# Side-chain requirements of a minibinder against BamB

The target was the outer membrane biogenesis protein BamB from *Halolamina pelagica*, possibly a single domain of it: MTGGPVVADDLVVVRSYSTVRAFDTAGEQRWTVTVPEPDPQAIAISDEHVFIPAGDRLYAIDQGGAEAWRHQVDDGRVGTPTVAGDAVVFQDGEGGLTARAVTDGSERWTVTTEADGQPIVTAEALFQASRRGVVGCGEN

The starting design was a 68-residue, three-helix minibinder: SRMLSYSEAVSLVERFVRKYEKKVEKANGGESEEYREILSAFRELLSNMRRMGPEMWELMRKFQKLNQ

Predicted starting complex, target first:
């Protein structure tokens, strides 16, 4: 089962388990990277980077297949990333929903809706509601 | 640089599927295994794109792209 693939510019990126492969528009493989996570969560892409979730880490891979930056959560797993403008947004394990700069992974914002450790049911829902408000349409 | 339209993306991935079907057919041994993995990934991609549909694809394209 592959995760959500992306198509942008002259690069098509697909994931099969731990292996992420990038192809040019002629279908020739440009690069391959392997991440330490066989469960193929969907990837995301911006103009600069491909974002690959892998367990407790998110890898940002540049257009040539080299790691530009990575993010590691302290507790839990990285959620499926979504690119929004110049930020990548994802669940930061138990730390809430975070937005990081596409370019270097620096934090733009993090939303946690609790101070007492109760689950933040709403972190992902807040982000999805925000997307729906911006686009005027959502899966729901 | 621009994100492809739904029809452009589907056409591209359909071409990739056909390309790798031919590669699987002609390959032997370990090449066949790798090509089958790639083919499976493109078939899954195509299936997911068709399930998403053109309307959701175009919404994502419109709001994810900043320069088209």
């Amino acid at each position: 089962m592959t995760g959500g693939p992306v198509v942008a510019d002259d690069l098509v990126v697909v994931r099969s388990y731990s292996t992420v492969r990038a192809f040019d528009t002629a279908g020739e493989q440009r690069w391959t990277v392997t991440v330490p996570e066989p469960d193929p969560q969907a990837i995301a892409i911006s103009d600069e980077h491909v974002f690959i979730p892998a367990g407790d880490r998110l890898y940002a891979i540049d257009q040539g297949g080299a790691e530009a930056w990575r993010h590691q959560v302290d507790d839990g797993r990285v959620g499926t990333p979504t690119v929004a403008g110049d930020a990548v947004v994802f669940q930061d394990g138990e730390g809430g929903l975070t937005a990081r700069a596409v370019t270097d992974g620096s934090e733009r914002w993090t939303v946690t809706t609790e101070a007492d450790g109760q689950p933040i049911v709403t972190a992902e829902a807040l982000f999805q509601a925000s997307r729906r408000g911006v686009v005027g349409c959502g899966e729901n | 640089s621009r994100m492809l339209s739904y029809s452009e993306a589907v056409s591209l991935v359909e071409r990739f599927v056909r390309k790798y079907e031919k590669k699987v057919e002609k390959a032997n041994g370990g090449e066949s295994e790798e090509y089958r993995e790639i083919l499976s990934a493109f078939r899954e991609l195509l299936s997911n794109m068709r399930r998403m549909g053109p309307e959701m694809w175009e919404l994502m394209r419109k709001f994810q792209k900043l320069n088209q």

The site on BamB comprised strands bearing Val12, Val14, Arg21, Phe23, Val83 and Ala84, together with neighbouring loops, including Gly3–Leu11, Asp24–Gln29 and Ile45–Glu48. All structures and changes in binding described here were predicted, not measured. Each round modified the best design so far, called the reference, and was compared with it.

## 1. F16T

As a result of F16T, predicted affinity decreased. Neither design could be placed reliably on BamB, so contacts could not explain the cost of this helix 1 change. It was discarded.

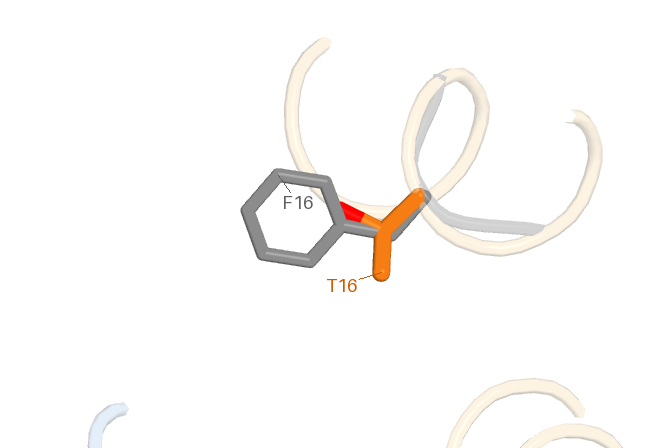
F16T, with the old binder laid onto the new pose, the old side chain gray and the new orange; target residues, blue in close-ups, are too distant to appear. The close-ups each come from a single predicted structure, whose polar contacts are dashed; a bond that most other predictions lack is treated as absent in the text.

## 2. R15S+K19N+L59M

For R15S+K19N+L59M, modelled binding to the target was lower. Helix 1 lost two positive charges, but the docking remained too uncertain to interpret. The starting design stayed the reference.

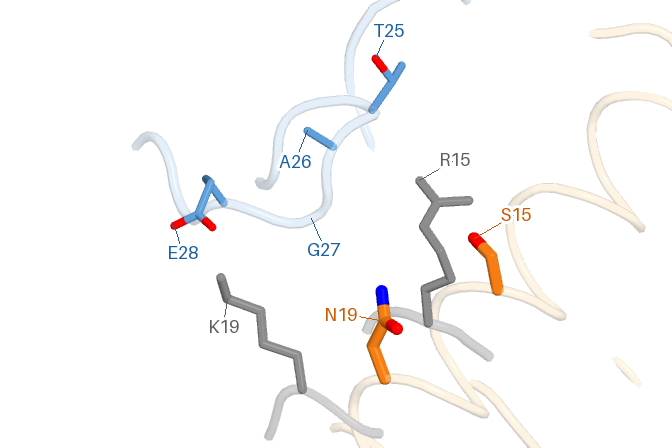
R15S and K19N beside target Thr25–Glu28.

## 3. M3V+F42W+E44G

Carrying M3V+F42W+E44G, the binder was expected to attach less firmly. Glycine may have destabilised helix 2, although no trustworthy complex was available to suggest a cause. The set was dropped.

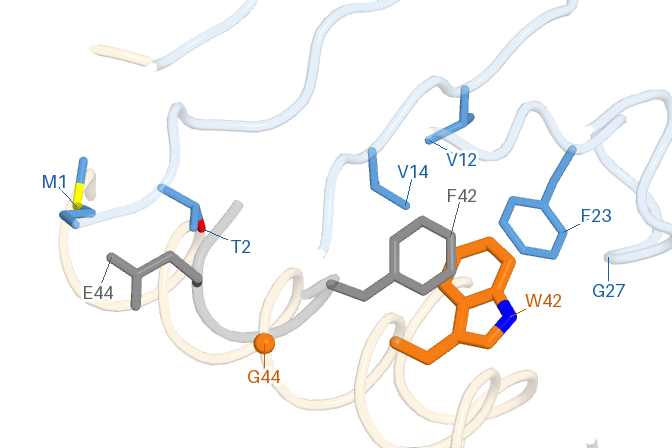
F42W and E44G with target Val12, Val14 and Phe23.

## 4. M3F+L4Y

As a result of M3F+L4Y, computed affinity increased, and a defined binding mode emerged. In the binder's N-terminal loop, Tyr4 rested against target Val7 and hydrogen-bonded to the backbone of target Asp9, whereas Phe3 had no persistent partner. Their contributions were not separated, and both entered the reference.

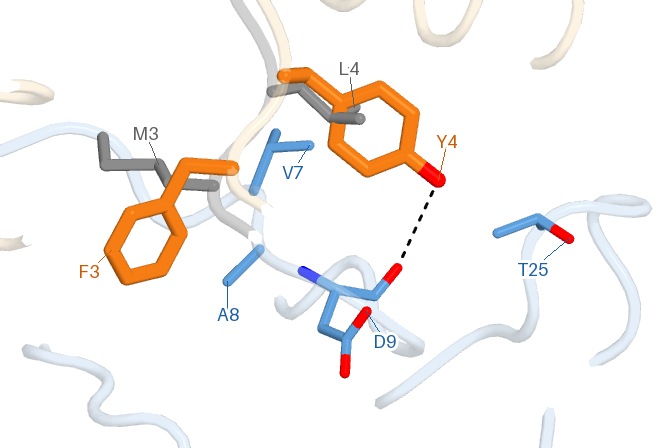
M3F and L4Y near target Val7, Ala8 and Asp9.

## 5. S11A+E44R+M56R+F63L

For S11A+E44R+M56R+F63L, predicted binding was much higher. On binder helix 3, Leu63 retained the phenylalanine's contact with target Ala84 and added a main-chain hydrogen bond with target Gly85. The smaller side chain may have let the backbones approach. The other changed residues made no stable contacts, but could have acted through helix stability or charge. All four were carried forward.

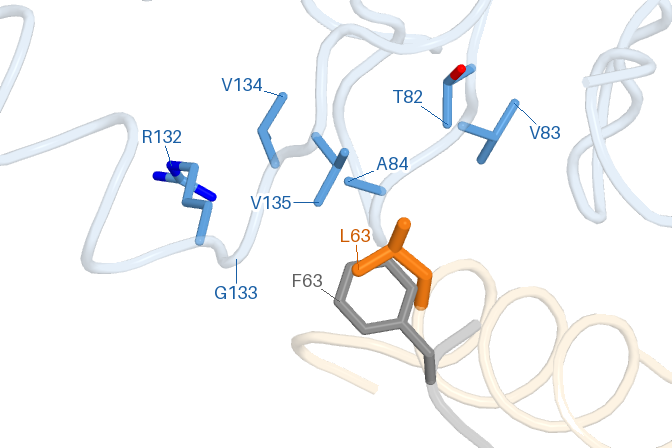
F63L beside target Thr82, Val83 and Ala84.

## 6. Y4P+F16L+M60Q

Carrying Y4P+F16L+M60Q, the binder was predicted to attach more firmly. Its Pro4 lay along target Val7, Ala8 and Asp9, where tyrosine had covered Val7 and Ala8. Its Leu16 kept target Val12 but released Thr25–Gly27, and its Gln60 traded contact with target Pro5 for a hydrogen bond to the Gly3 backbone.

Binder Phe3, Tyr20 and Phe42 now reached target Pro5, Gly27 and Val12 respectively, although binder Trp57 left Pro5. Reduced bulk perhaps allowed neighbouring residues to settle onto the surface. This design became the reference.

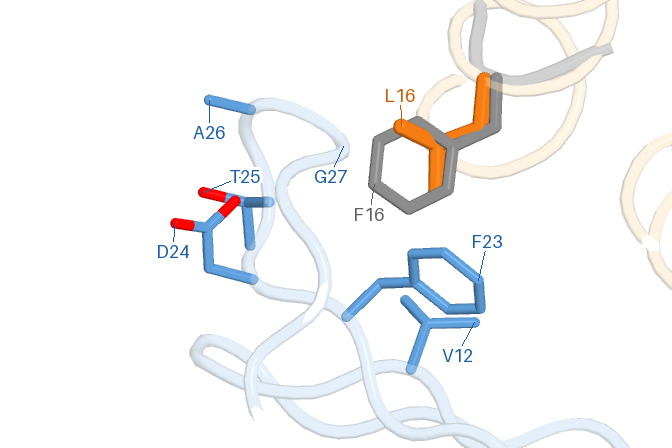
F16L with target Val12 and Phe23–Gly27.

## 7. R2V+A9G+R15Q+E34K

As a result of R2V+A9G+R15Q+E34K, modelled affinity fell sharply. Binder Val2 preserved the main-chain bond with target Asp9. However, E34K replaced a salt bridge to target Arg21 with a like charge, R15Q removed a hydrogen bond to the target's Thr25 backbone, and A9G left little contact with target Val7. Any of these losses could have contributed, and the set was rejected.

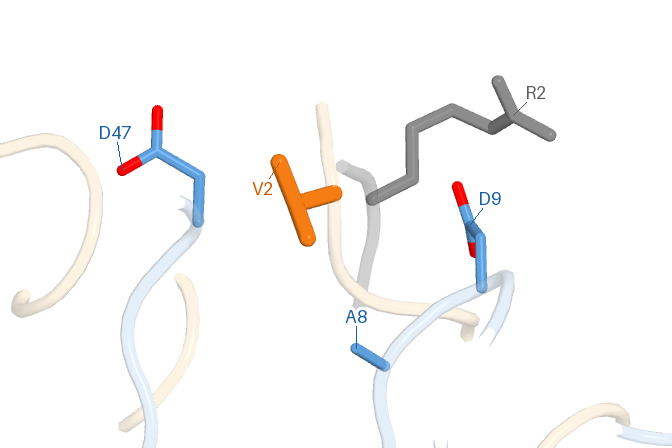
R2V near target Ala8, Asp9 and Asp47.

## 8. Q64E

For Q64E, computed binding was lower. On binder helix 3, Gln64 had hydrogen-bonded to the backbone at target Ile45 and Val83, whereas glutamate retained only the contact with target Pro5. A negative charge was probably unwelcome so near backbone carbonyls and an acidic loop. Glutamine was retained.

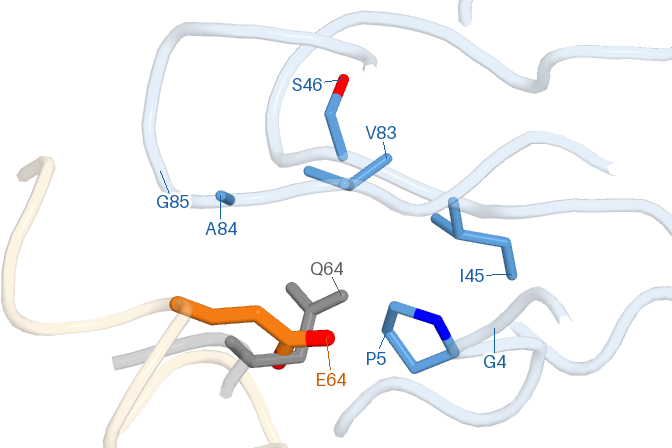
Q64E among target Pro5, Ile45 and Val83.

## 9. K26E

Carrying K26E, the binder was expected to attach about as firmly as before. Neither side chain at this helix 1 position engaged BamB consistently, which presumably made the charge reversal tolerable. The reference was unchanged.

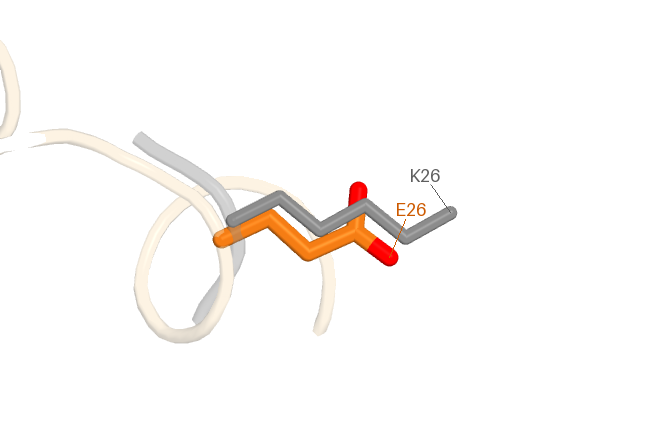
K26E, with no target residue near enough to draw.

## 10. F3R+A41I+R44K+Q68R

As a result of F3R+A41I+R44K+Q68R, predicted affinity dropped steeply, and the binder could no longer be placed with confidence. In the reference, its Phe3 had touched target Pro5, Ala8 and Ser46, its Ala41 had faced target Val14, and its Arg44 had hydrogen-bonded to target Ser16 and the Arg15 backbone. Crowding by isoleucine and loss of the ring or guanidinium group were all plausible causes. None of the changes was kept.

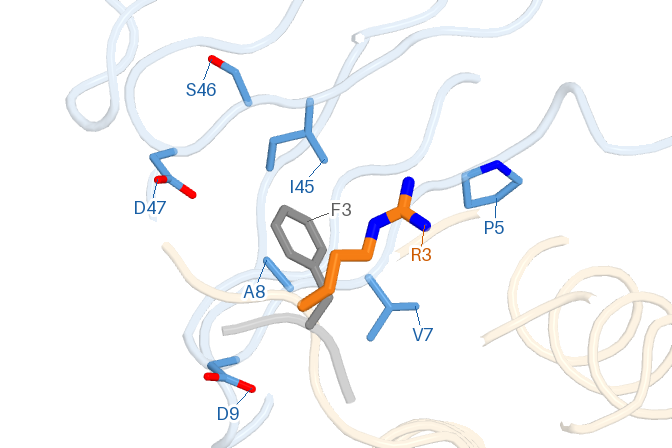
F3R with target Pro5, Ala8 and Ser46.

## 11. N48S

For N48S, modelled binding was essentially steady. Asn48, on binder helix 2, had only grazed target Met1, so serine apparently gave up little by losing that contact. Binder Tyr20 also left target Gly27 without evident cost. The reference stood.

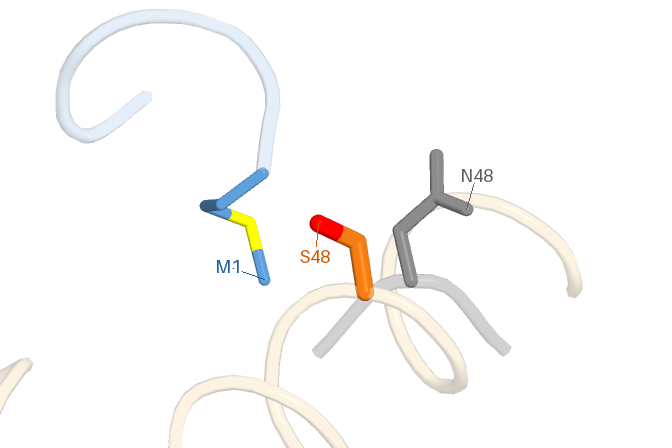
N48S near target Met1.

## 12. S1E+L12W+A41Y

Carrying S1E+L12W+A41Y, the binder was predicted to attach far less firmly. Its Leu12 had fitted against target Val12 and Thr25, and its Ala41 against Val14. The variant docked differently, with its Trp12 on target Thr113, Gln118 and Leu126, and its Tyr41 on target Val89, Leu97 and Trp109. The original interface probably lacked room for one or both rings. The set was discarded.

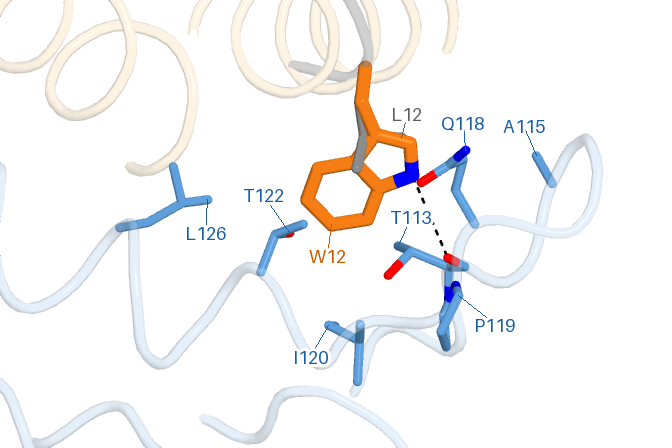
L12W, with the old binder laid onto the new pose, near target Thr113, Gln118 and Leu126.

## 13. F3Y

As a result of F3Y, computed affinity increased. The ring moved from target Pro5 and Ala8 to lie against Ser46 and Asp47, and the tyrosine hydrogen-bonded to both the backbone and side chain of Asp47. Binder Arg2 gained contacts with target Ala8 and Ile45, and a hydrogen bond to the Ser46 backbone. Because only a hydroxyl had been added, the result suggested that this polar loop suited a ring able to donate a hydrogen bond. Tyr3 joined the reference.

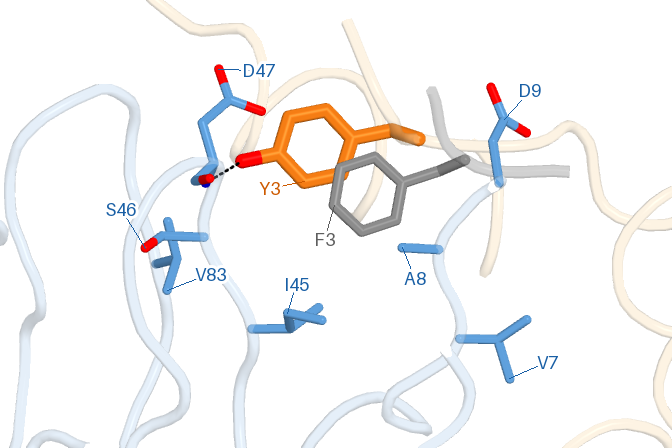
F3Y beside target Ile45, Ser46 and Asp47.

## 14. W57Y+Q64A+K65E

For W57Y+Q64A+K65E, predicted binding was roughly steady. Binder Tyr57 merely brushed target Pro5 and Val6, where tryptophan had covered Pro5 and Val7, and binder position 65 stayed disengaged. Binder Ala64 lost the hydrogen bond to target Ile45 but kept a main-chain bond with Gly85. This tolerance suggested that glutamate's charge, more than glutamine's absence, had mattered in round 8. The changes were not adopted.

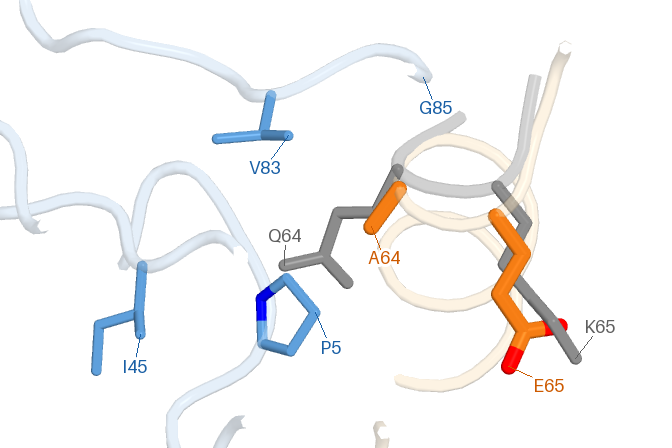
Q64A and K65E with target Pro5, Ile45, Val83 and Gly85.

## 15. K62N+L63N

Carrying K62N+L63N, the binder was expected to attach less firmly. Its position 62 had no lasting partner in either design. Its Asn63 preserved the main-chain bond with target Gly85 but lost leucine's contact with Ala84, suggesting that this spot preferred a nonpolar side chain. Asparagine may also have weakened helix 3. Both changes were rejected.

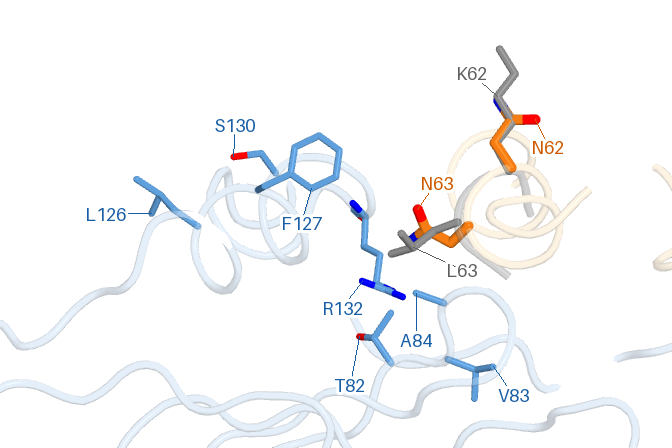
K62N and L63N near target Thr82, Val83 and Ala84.

## 16. P4R+L59K+L63M+Q64E

As a result of P4R+L59K+L63M+Q64E, modelled affinity decreased. Binder Met63 reproduced leucine's contacts, and position 59 remained outside the interface. Binder Arg4 replaced proline's fit along target Val7–Asp9 with a hydrogen bond to the Asp9 backbone, while binder Arg2 lost its hold on target Ala8–Asp10. This disturbance may have added to the cost of Q64E, already unfavourable alone. The reference was retained.

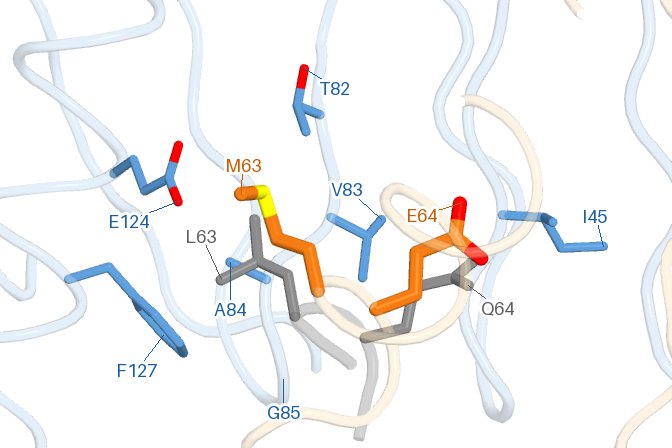
L63M and Q64E with target Ile45 and Val83–Gly85.

## 17. A9E+A41D+L45T+L59P

For A9E+A41D+L45T+L59P, computed binding was much lower, and the binder shifted. Its Glu9 and Asp41 set carboxylates against target Val7 and Val14, where alanines had been. Its Thr45 touched target Pro5 instead of spanning those valines as leucine had. Charge on a hydrophobic surface, lost packing and a proline within helix 3 could each have been costly. The set was discarded.

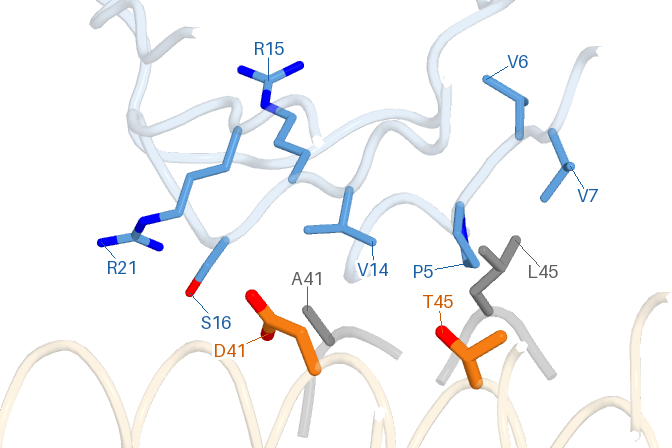
A41D and L45T near target Pro5, Val7 and Val14.

## The final design and the preferences of the site

The best design came from round 13 and carried M3Y+L4P+S11A+F16L+E44R+M56R+M60Q+F63L. Its interface was modelled with confidence, and its predicted binding far exceeded that of the starting design.

Its sequence was: SRYPSYSEAVALVERLVRKYEKKVEKANGGESEEYREILSAFRRLLSNMRRMGPERWELQRKLQKLNQ

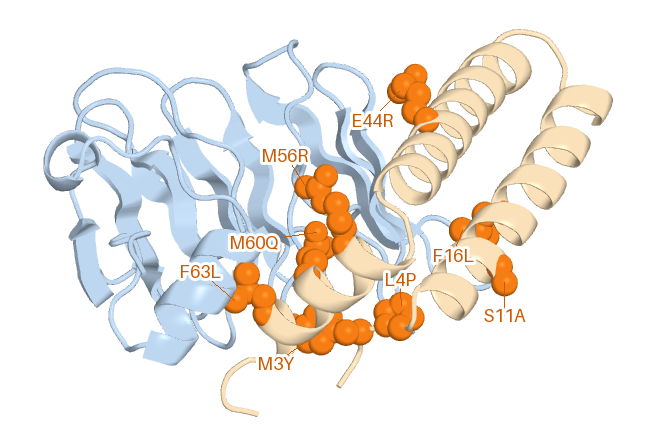
The final complex, with the target pale blue, the binder pale orange and side chains that differ from the start as orange spheres.

The predictions favoured a nonpolar centre over target Val7, Val12, Val14 and Phe23, formed by binder Ala9 and Ala41, leucines 12, 16 and 45, and Phe42. Designs with added bulk or charge at binder positions 9, 12 or 41 fared much worse, although these changes were never tested alone. Around this centre, the favoured binder paired Glu34 with target Arg21, and used Arg15 and Arg44 to hydrogen-bond with target Thr25 and Ser16 respectively.

At the binder's N-terminus, the predictions favoured Arg2 near the acidic loops, Pro4 along target Val7–Asp9, and Tyr3 against target Asp47, the only gain traced to a single change. On helix 3, they favoured an aliphatic residue at position 63 against target Ala84, and an uncharged residue rather than glutamate at position 64. Peripheral binder positions 26 and 48 tolerated the changes tried but offered no predicted gain.